# Side-chain changes in a minibinder against a bacterial response regulator

The starting binder covered a helix near the target's amino terminus and a neighbouring loop near its carboxyl end, a largely nonpolar surface with polar and charged residues along its edge. The target was a two-component system response regulator from the Bacteroidota/Chlorobiota group, and the binder was a helical protein of 67 residues.

Target sequence: MKKKILVIDDELSIRMLLENFLSKSYEVLTRNDGMEGIRFLEEGNMPDLIVADIQMPNMDGYDFIKNIRASGFFRDIPLVMLSGIESSQEKVKCLKLGANDYMVKPFNPEELAIRIELLLARK

Starting binder sequence: SEEERERRKERFKQRLAKAVEAYRAGDKEALAELMNEEFYAELRELYGEDGQPLVVLMELLSEVAKQ

Predicted starting complex, target first:
């Protein structure tokens, strides 16, 4: 069975590209805001990894990280955060809150796929 | 020629717009056919000389999806 990747991003272009590109190797599930992502998890769905935008209109990505890491059920799911702005301070903040990786848009989807593979192989 | 290359880019963008419509419709089979290996080869040929073609694709998708 393929590993499941949840992609949360309000940009259709990001969701579409990642769904098309990653579906060769993974089952890709998309949501367009962080609150829908949380709802998806609370309905009993357990992805193996989450890719989430920091800049979401209804829930900022920092609060999303905090929500995941505070949960007894979801706390160990690997998180890769996406950002539209290259900022060392933003990256450090995400990592301190518990994100596993951070990438700046626009990014190469091949690089993201490698980072996902490495995170999923860790135990 | 420059005219031929611009015509190819326009056709490529039209194909991309169809892929966006397939995605919006939830038609995963149509999306996969429209964005197949030949699609990515054409992307690299048209946009590979001056940039990273997969990064260009992300930007083109953003532009096309705003309709």

All structures and binding effects were model predictions, and experiments might show otherwise. Each design was made from, and compared with, the best design so far, called the template.

## 1. Binder positions 28, 37 and 54

With arginine in place of Lys28, proline in place of Glu37 and alanine in place of Leu54, binding would probably be severely compromised. Arg28 preserved the salt bridge to target Glu19, but Pro37 lost the one to target Lys24. Leu54 had rested against target Phe21, Asn108 and Pro109, whereas the small alanine reached only Pro109. Either loss could have contributed.

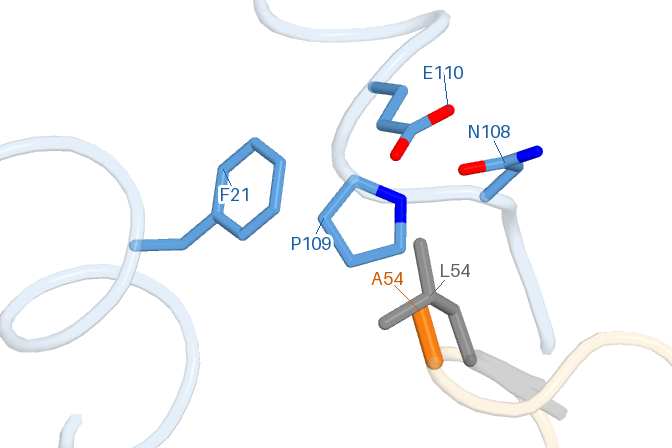
Alanine in place of Leu54 near target Phe21, Asn108, Pro109 and Glu110, with the old side chain gray, the new one orange and target residues blue. These views use one predicted model apiece and draw its polar contacts as dashes; some don't hold up in repeat predictions, and the text doesn't count them.

## 2. Binder positions 19, 23 and 24

Following the introduction of glutamate in place of Ala19 and phenylalanine in place of both Tyr23 and Arg24, the modelled complex was less stable. The binder adopted a different pose. Tyr23 had lain against target Leu12, Arg15 and Met16, and Arg24 against Leu12; the phenylalanines instead met a patch around target Leu118. The new glutamate made no lasting contact. Removing the tyrosine hydroxyl, which had hydrogen-bonded to target Glu19, may have helped dislodge the original pose.

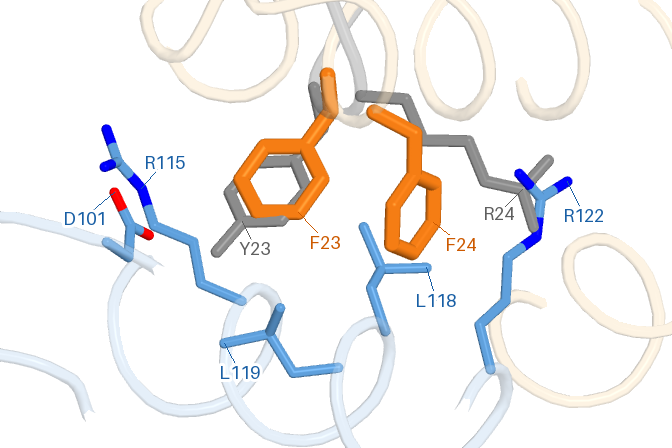
Phenylalanine in place of Tyr23 and Arg24, with the old binder laid onto the new pose near target Asp101, Arg115, Leu118, Leu119 and Arg122.

## 3. Binder positions 37, 54 and 58

The predicted affinity conferred by arginine in place of Glu37, isoleucine in place of Leu54 and phenylalanine in place of Met58 trailed far behind the template's. The charge reversal removed the salt bridge to target Lys24. Ile54 retained only target Pro109, while Phe58 kept target Ile14, Leu17 and Pro106 but lost Phe107. Binder Tyr23 also lost its hydrogen bond to target Glu19. The damage could not be assigned to any one change.

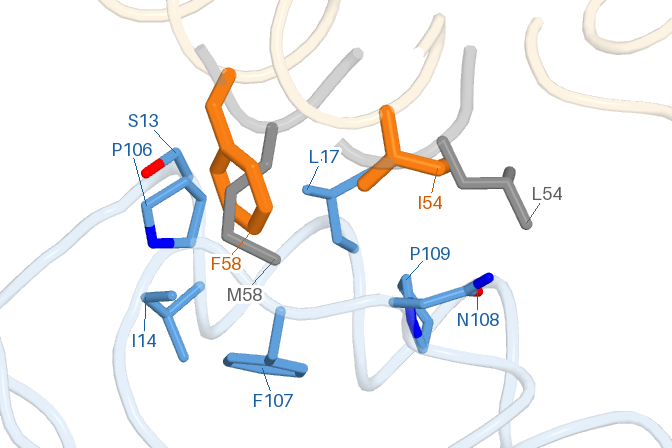
Phenylalanine in place of Met58 and isoleucine in place of Leu54, with target Ile14, Leu17 and Pro106 to Pro109.

## 4. Binder position 61

Phenylalanine in place of Leu61 would probably weaken binding greatly. Both side chains lay against target Ser13, Met16 and Leu17, so the contacts did not explain the result. The larger, rigid ring may have fitted this space poorly.

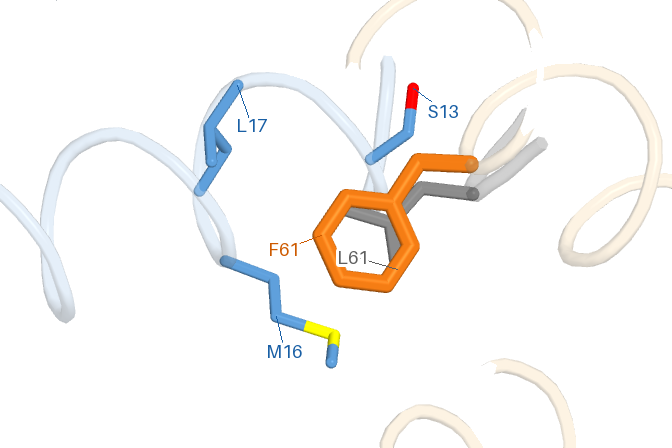
Phenylalanine in place of Leu61 beside target Ser13, Met16 and Leu17.

## 5. Binder positions 44, 54 and 57

With histidine in place of Arg44, asparagine in place of Leu54 and tyrosine in place of Leu57, the predicted complex was much less stable. No reliable pose emerged, leaving the new contacts unknown. In the template, Arg44 had no persistent partner, Leu54 lay on target Phe21, Asn108 and Pro109, and Leu57 on target Leu17. A polar amide and a bulky ring were plausibly poor substitutes for these leucines.

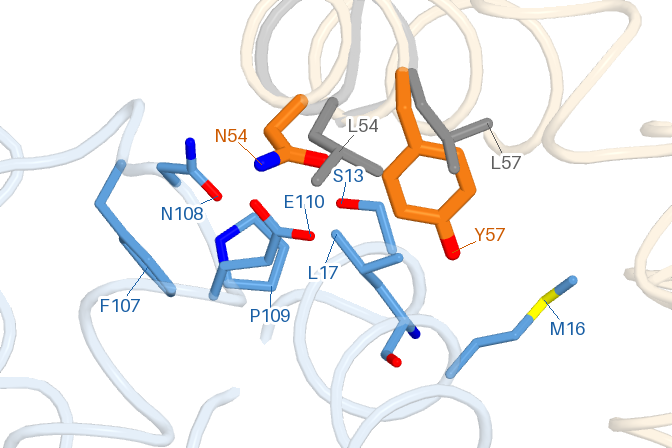
Asparagine in place of Leu54 and tyrosine in place of Leu57, laid onto the template's pose near target Leu17 and Phe107 to Glu110.

## 6. Binder positions 19, 32 and 55

Isoleucine in place of Ala19, leucine in place of Ala32 and arginine in place of Val55 gave a computed affinity far below the template's. Ile19 made fuller contact with target Met16, while position 32 lost its light touch on target Asn20. Val55 had sat against target Pro106 and Asn108; arginine lay along Pro106 and Phe107 and hydrogen-bonded to the Pro106 backbone. Elsewhere, binder Val20, Tyr23 and Lys28 lost contact with target Met16, Arg15 and Glu19, respectively, suggesting that the local gains came at a wider cost.

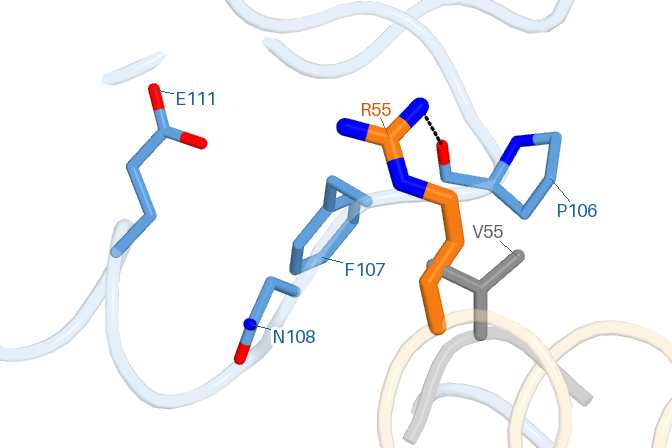
Arginine in place of Val55 near target Pro106, Phe107, Asn108 and Glu111.

## 7. Binder position 61

If glutamine were used in place of Leu61, binding would probably be badly impaired. Glutamine kept target Ser13 but lost the nonpolar Met16 and Leu17, and a new contact between binder Met35 and target Met16 did not compensate. Together with the phenylalanine result, this suggested that the site needed both leucine's hydrophobicity and its shape.

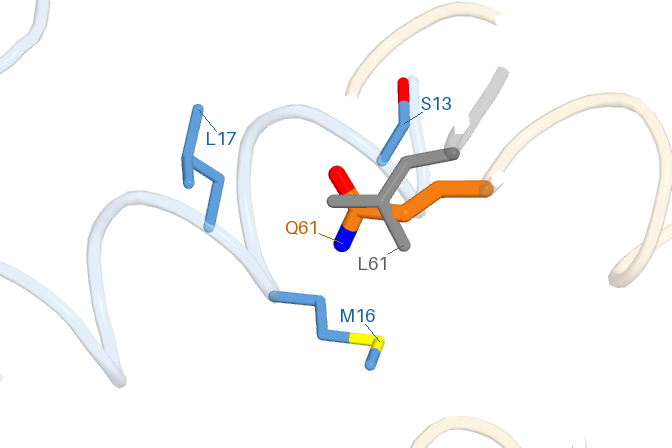
Glutamine in place of Leu61 beside target Ser13, Met16 and Leu17.

## 8. Binder positions 53, 57 and 62

After phenylalanine was put in place of Pro53, isoleucine in place of Leu57 and lysine in place of Ser62, the complex was predicted to be less stable. Position 53 remained without a regular partner, and Ile57 still met target Leu17. Lys62 brushed target Ser13, as serine had, and also Glu11, without forming a salt bridge. These small differences offered no clear explanation.

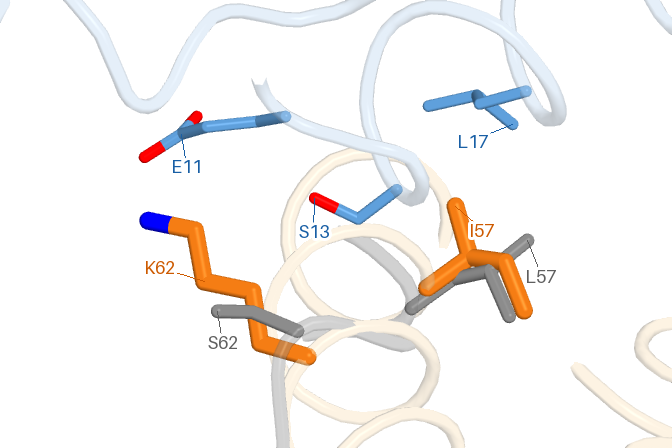
Isoleucine in place of Leu57 and lysine in place of Ser62, with target Glu11, Ser13 and Leu17.

## 9. Binder positions 37, 44 and 55

The affinity expected with methionine in place of Glu37, histidine in place of Arg44 and asparagine in place of Val55 fell far short of the template's. Uncharged Met37 could not keep the salt bridge to target Lys24, and position 44 still had no stable contact. Asn55 hydrogen-bonded to the backbone of target Asn108 but left Pro106, and binder Met58 lost target Ile14. As with arginine at position 55, a new hydrogen bond did not appear to offset the accompanying losses.

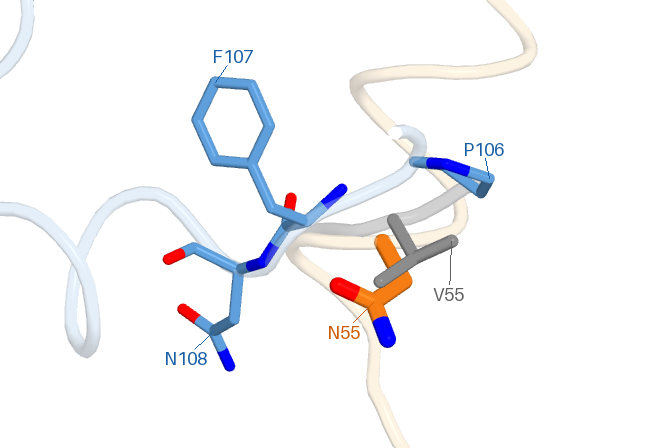
Asparagine in place of Val55 beside target Pro106, Phe107 and Asn108.

## 10. Binder position 57

With methionine in place of Leu57, binding would probably be weakened. Leucine had packed against target Leu17, which methionine only grazed, and the salt bridge from binder Lys28 to target Glu19 disappeared. Hydrophobicity alone seemed insufficient, perhaps because the unbranched chain filled this space less well.

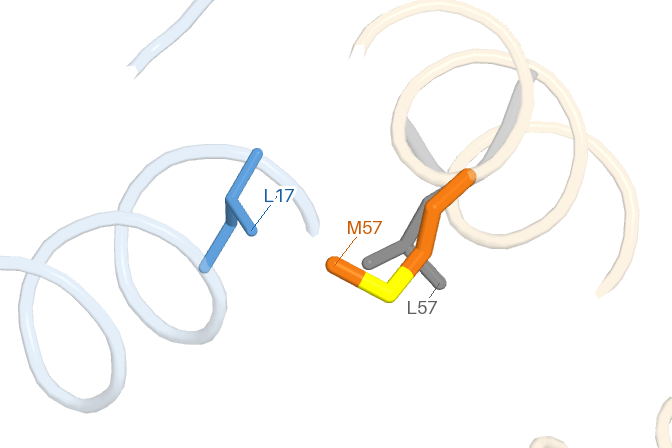
Methionine in place of Leu57 beside target Leu17.

## 11. Binder position 44

Following the use of leucine in place of Arg44, the modelled complex was about equally stable. Neither side chain engaged the target consistently, which probably explained the tolerance. Binder Leu31 lost contact with target Met16 at no evident cost. The template was retained.

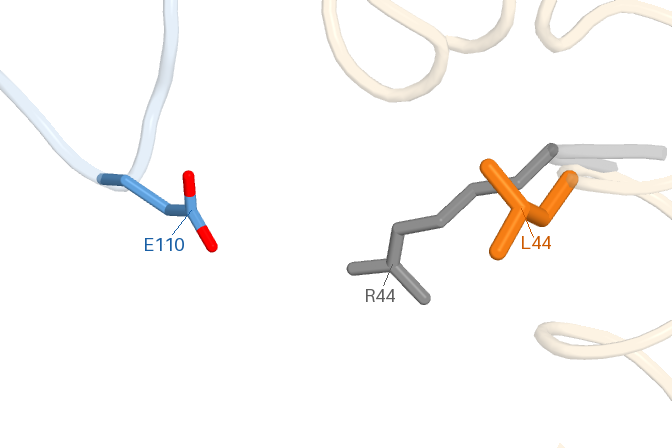
Leucine in place of Arg44, with target Glu110.

## 12. Binder position 32

The predicted affinity conferred by leucine in place of Ala32 roughly equalled that of the template, which was kept. Both residues only skimmed target Asn20, so the extra bulk added no packing. This suggested that the loss in design 6 had involved the changes at position 19 or 55.

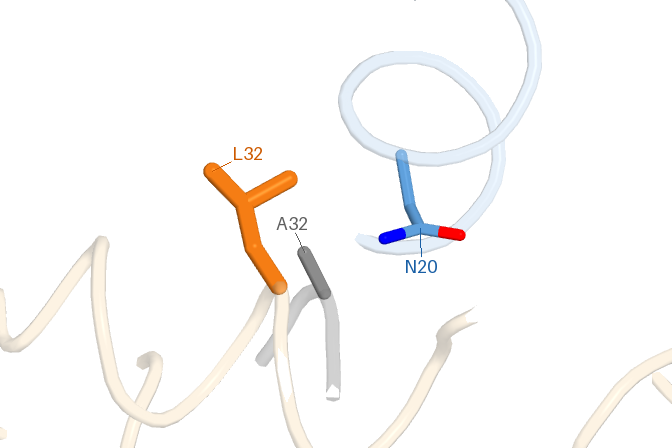
Leucine in place of Ala32 near target Asn20.

## 13. Binder position 59

If leucine were put in place of Glu59, binding would probably be improved. Glutamate had scarcely reached target Pro106, whereas leucine packed against it. A nonpolar side chain likely suited the proline ring better than a carboxylate, extending the cover provided by binder Val55 and Met58. This design became the template.

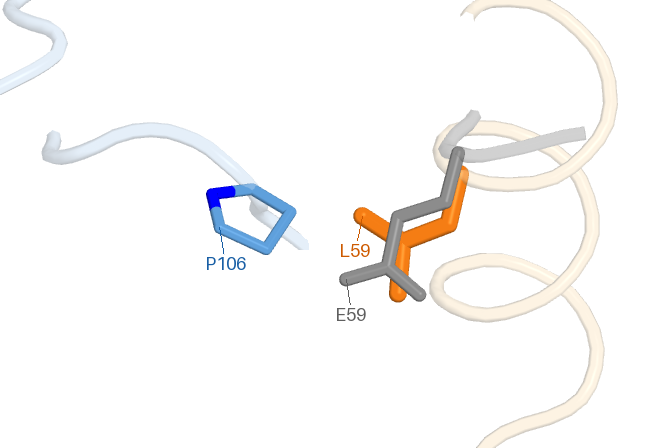
Leucine in place of Glu59 beside target Pro106.

## 14. Binder positions 18, 62 and 65

With arginine in place of Lys18, alanine in place of Ser62 and valine in place of Ala65, the computed complex was more stable. Position 18 made no sustained contact before or after, and position 62 stayed in marginal contact with target Ser13. Ala65 had just reached target Leu12, while the larger valine settled against Leu12 and Ser13. That packing was a plausible source of the gain, although it was not tested alone. All three changes were carried forward.

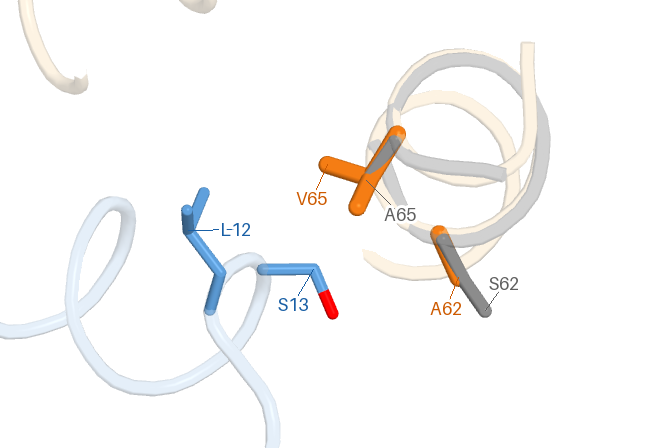
Valine in place of Ala65 and alanine in place of Ser62, with target Leu12 and Ser13.

## 15. Binder position 31

The predicted affinity conferred by phenylalanine in place of Leu31 exceeded the template's. Leucine had contacted target Met16, and the ring spanned both Met16 and Asn20. Binder Tyr23 also gained packing against target Glu19. The broad aromatic face probably covered this part of the target helix more fully, and the design became the template.

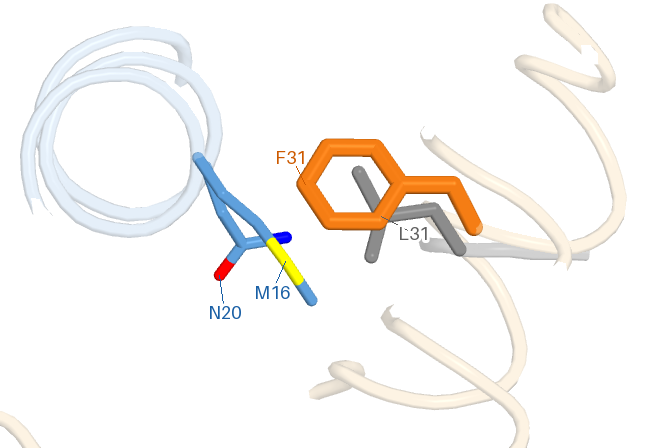
Phenylalanine in place of Leu31 beside target Met16 and Asn20.

## 16. Binder position 28

Phenylalanine in place of Lys28 would probably compromise binding severely. In this template, lysine made only a faint contact with target Glu19, and phenylalanine held no contact with the target. So small a difference hardly explained the size of the effect, although a positive charge near Glu19 may have mattered even without a persistent salt bridge. The change was not kept.

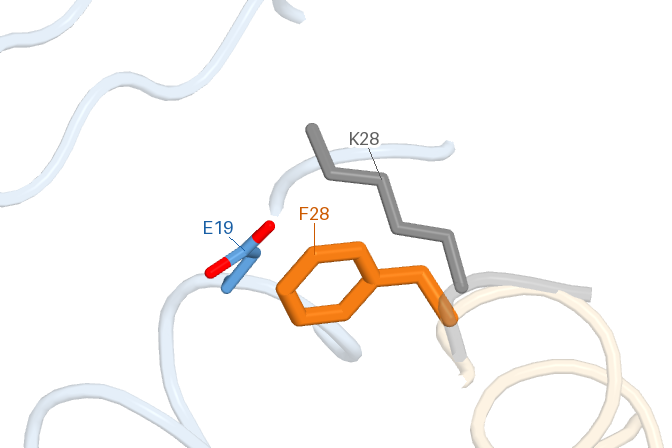
Phenylalanine in place of Lys28 near target Glu19.

## The final design and the target's preferences

Design 15 was the best overall, with a confidently modelled interface and predicted binding far better than the starting binder's. It carried Arg18, Phe31, Leu59, Ala62 and Val65.

Final binder sequence: SEEERERRKERFKQRLARAVEAYRAGDKEAFAELMNEEFYAELRELYGEDGQPLVVLMLLLAEVVKQ

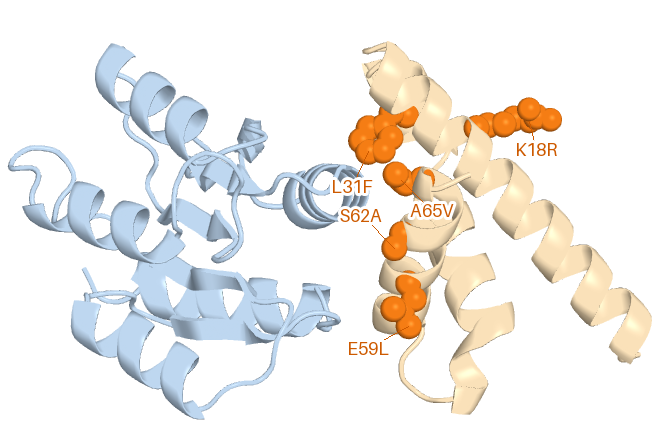
The final complex, with the target pale blue, the binder pale orange and side chains that differ from the start as orange spheres.

The predictions favored preserving a nonpolar core on the binder's fourth helix: Leu54 against target Phe21, Asn108 and Pro109; Val55 and Met58 on the target's Pro106 loop; and Leu57, Met58 and Leu61 around target Leu17. Single changes best supported leucine at positions 57 and 61, while the evidence for 54, 55 and 58 came from combined changes.

Around this core, the models favored added hydrophobic cover: leucine at binder position 59 for target Pro106, phenylalanine at 31 for target Met16 and Asn20 and, less certainly, valine at 65 for target Leu12 and Ser13. Binder Val20, Arg24, Met35 and Tyr40 also contacted the target helix. The best design kept Tyr23 and Lys28 near target Glu19, and Glu37 paired with target Lys24.

Leucine at binder position 32 or 44 brought no predicted benefit. The predictions argued against polar or bulkier residues in the core, and against giving up the binder's polar and charged partners for target Glu19 and Lys24.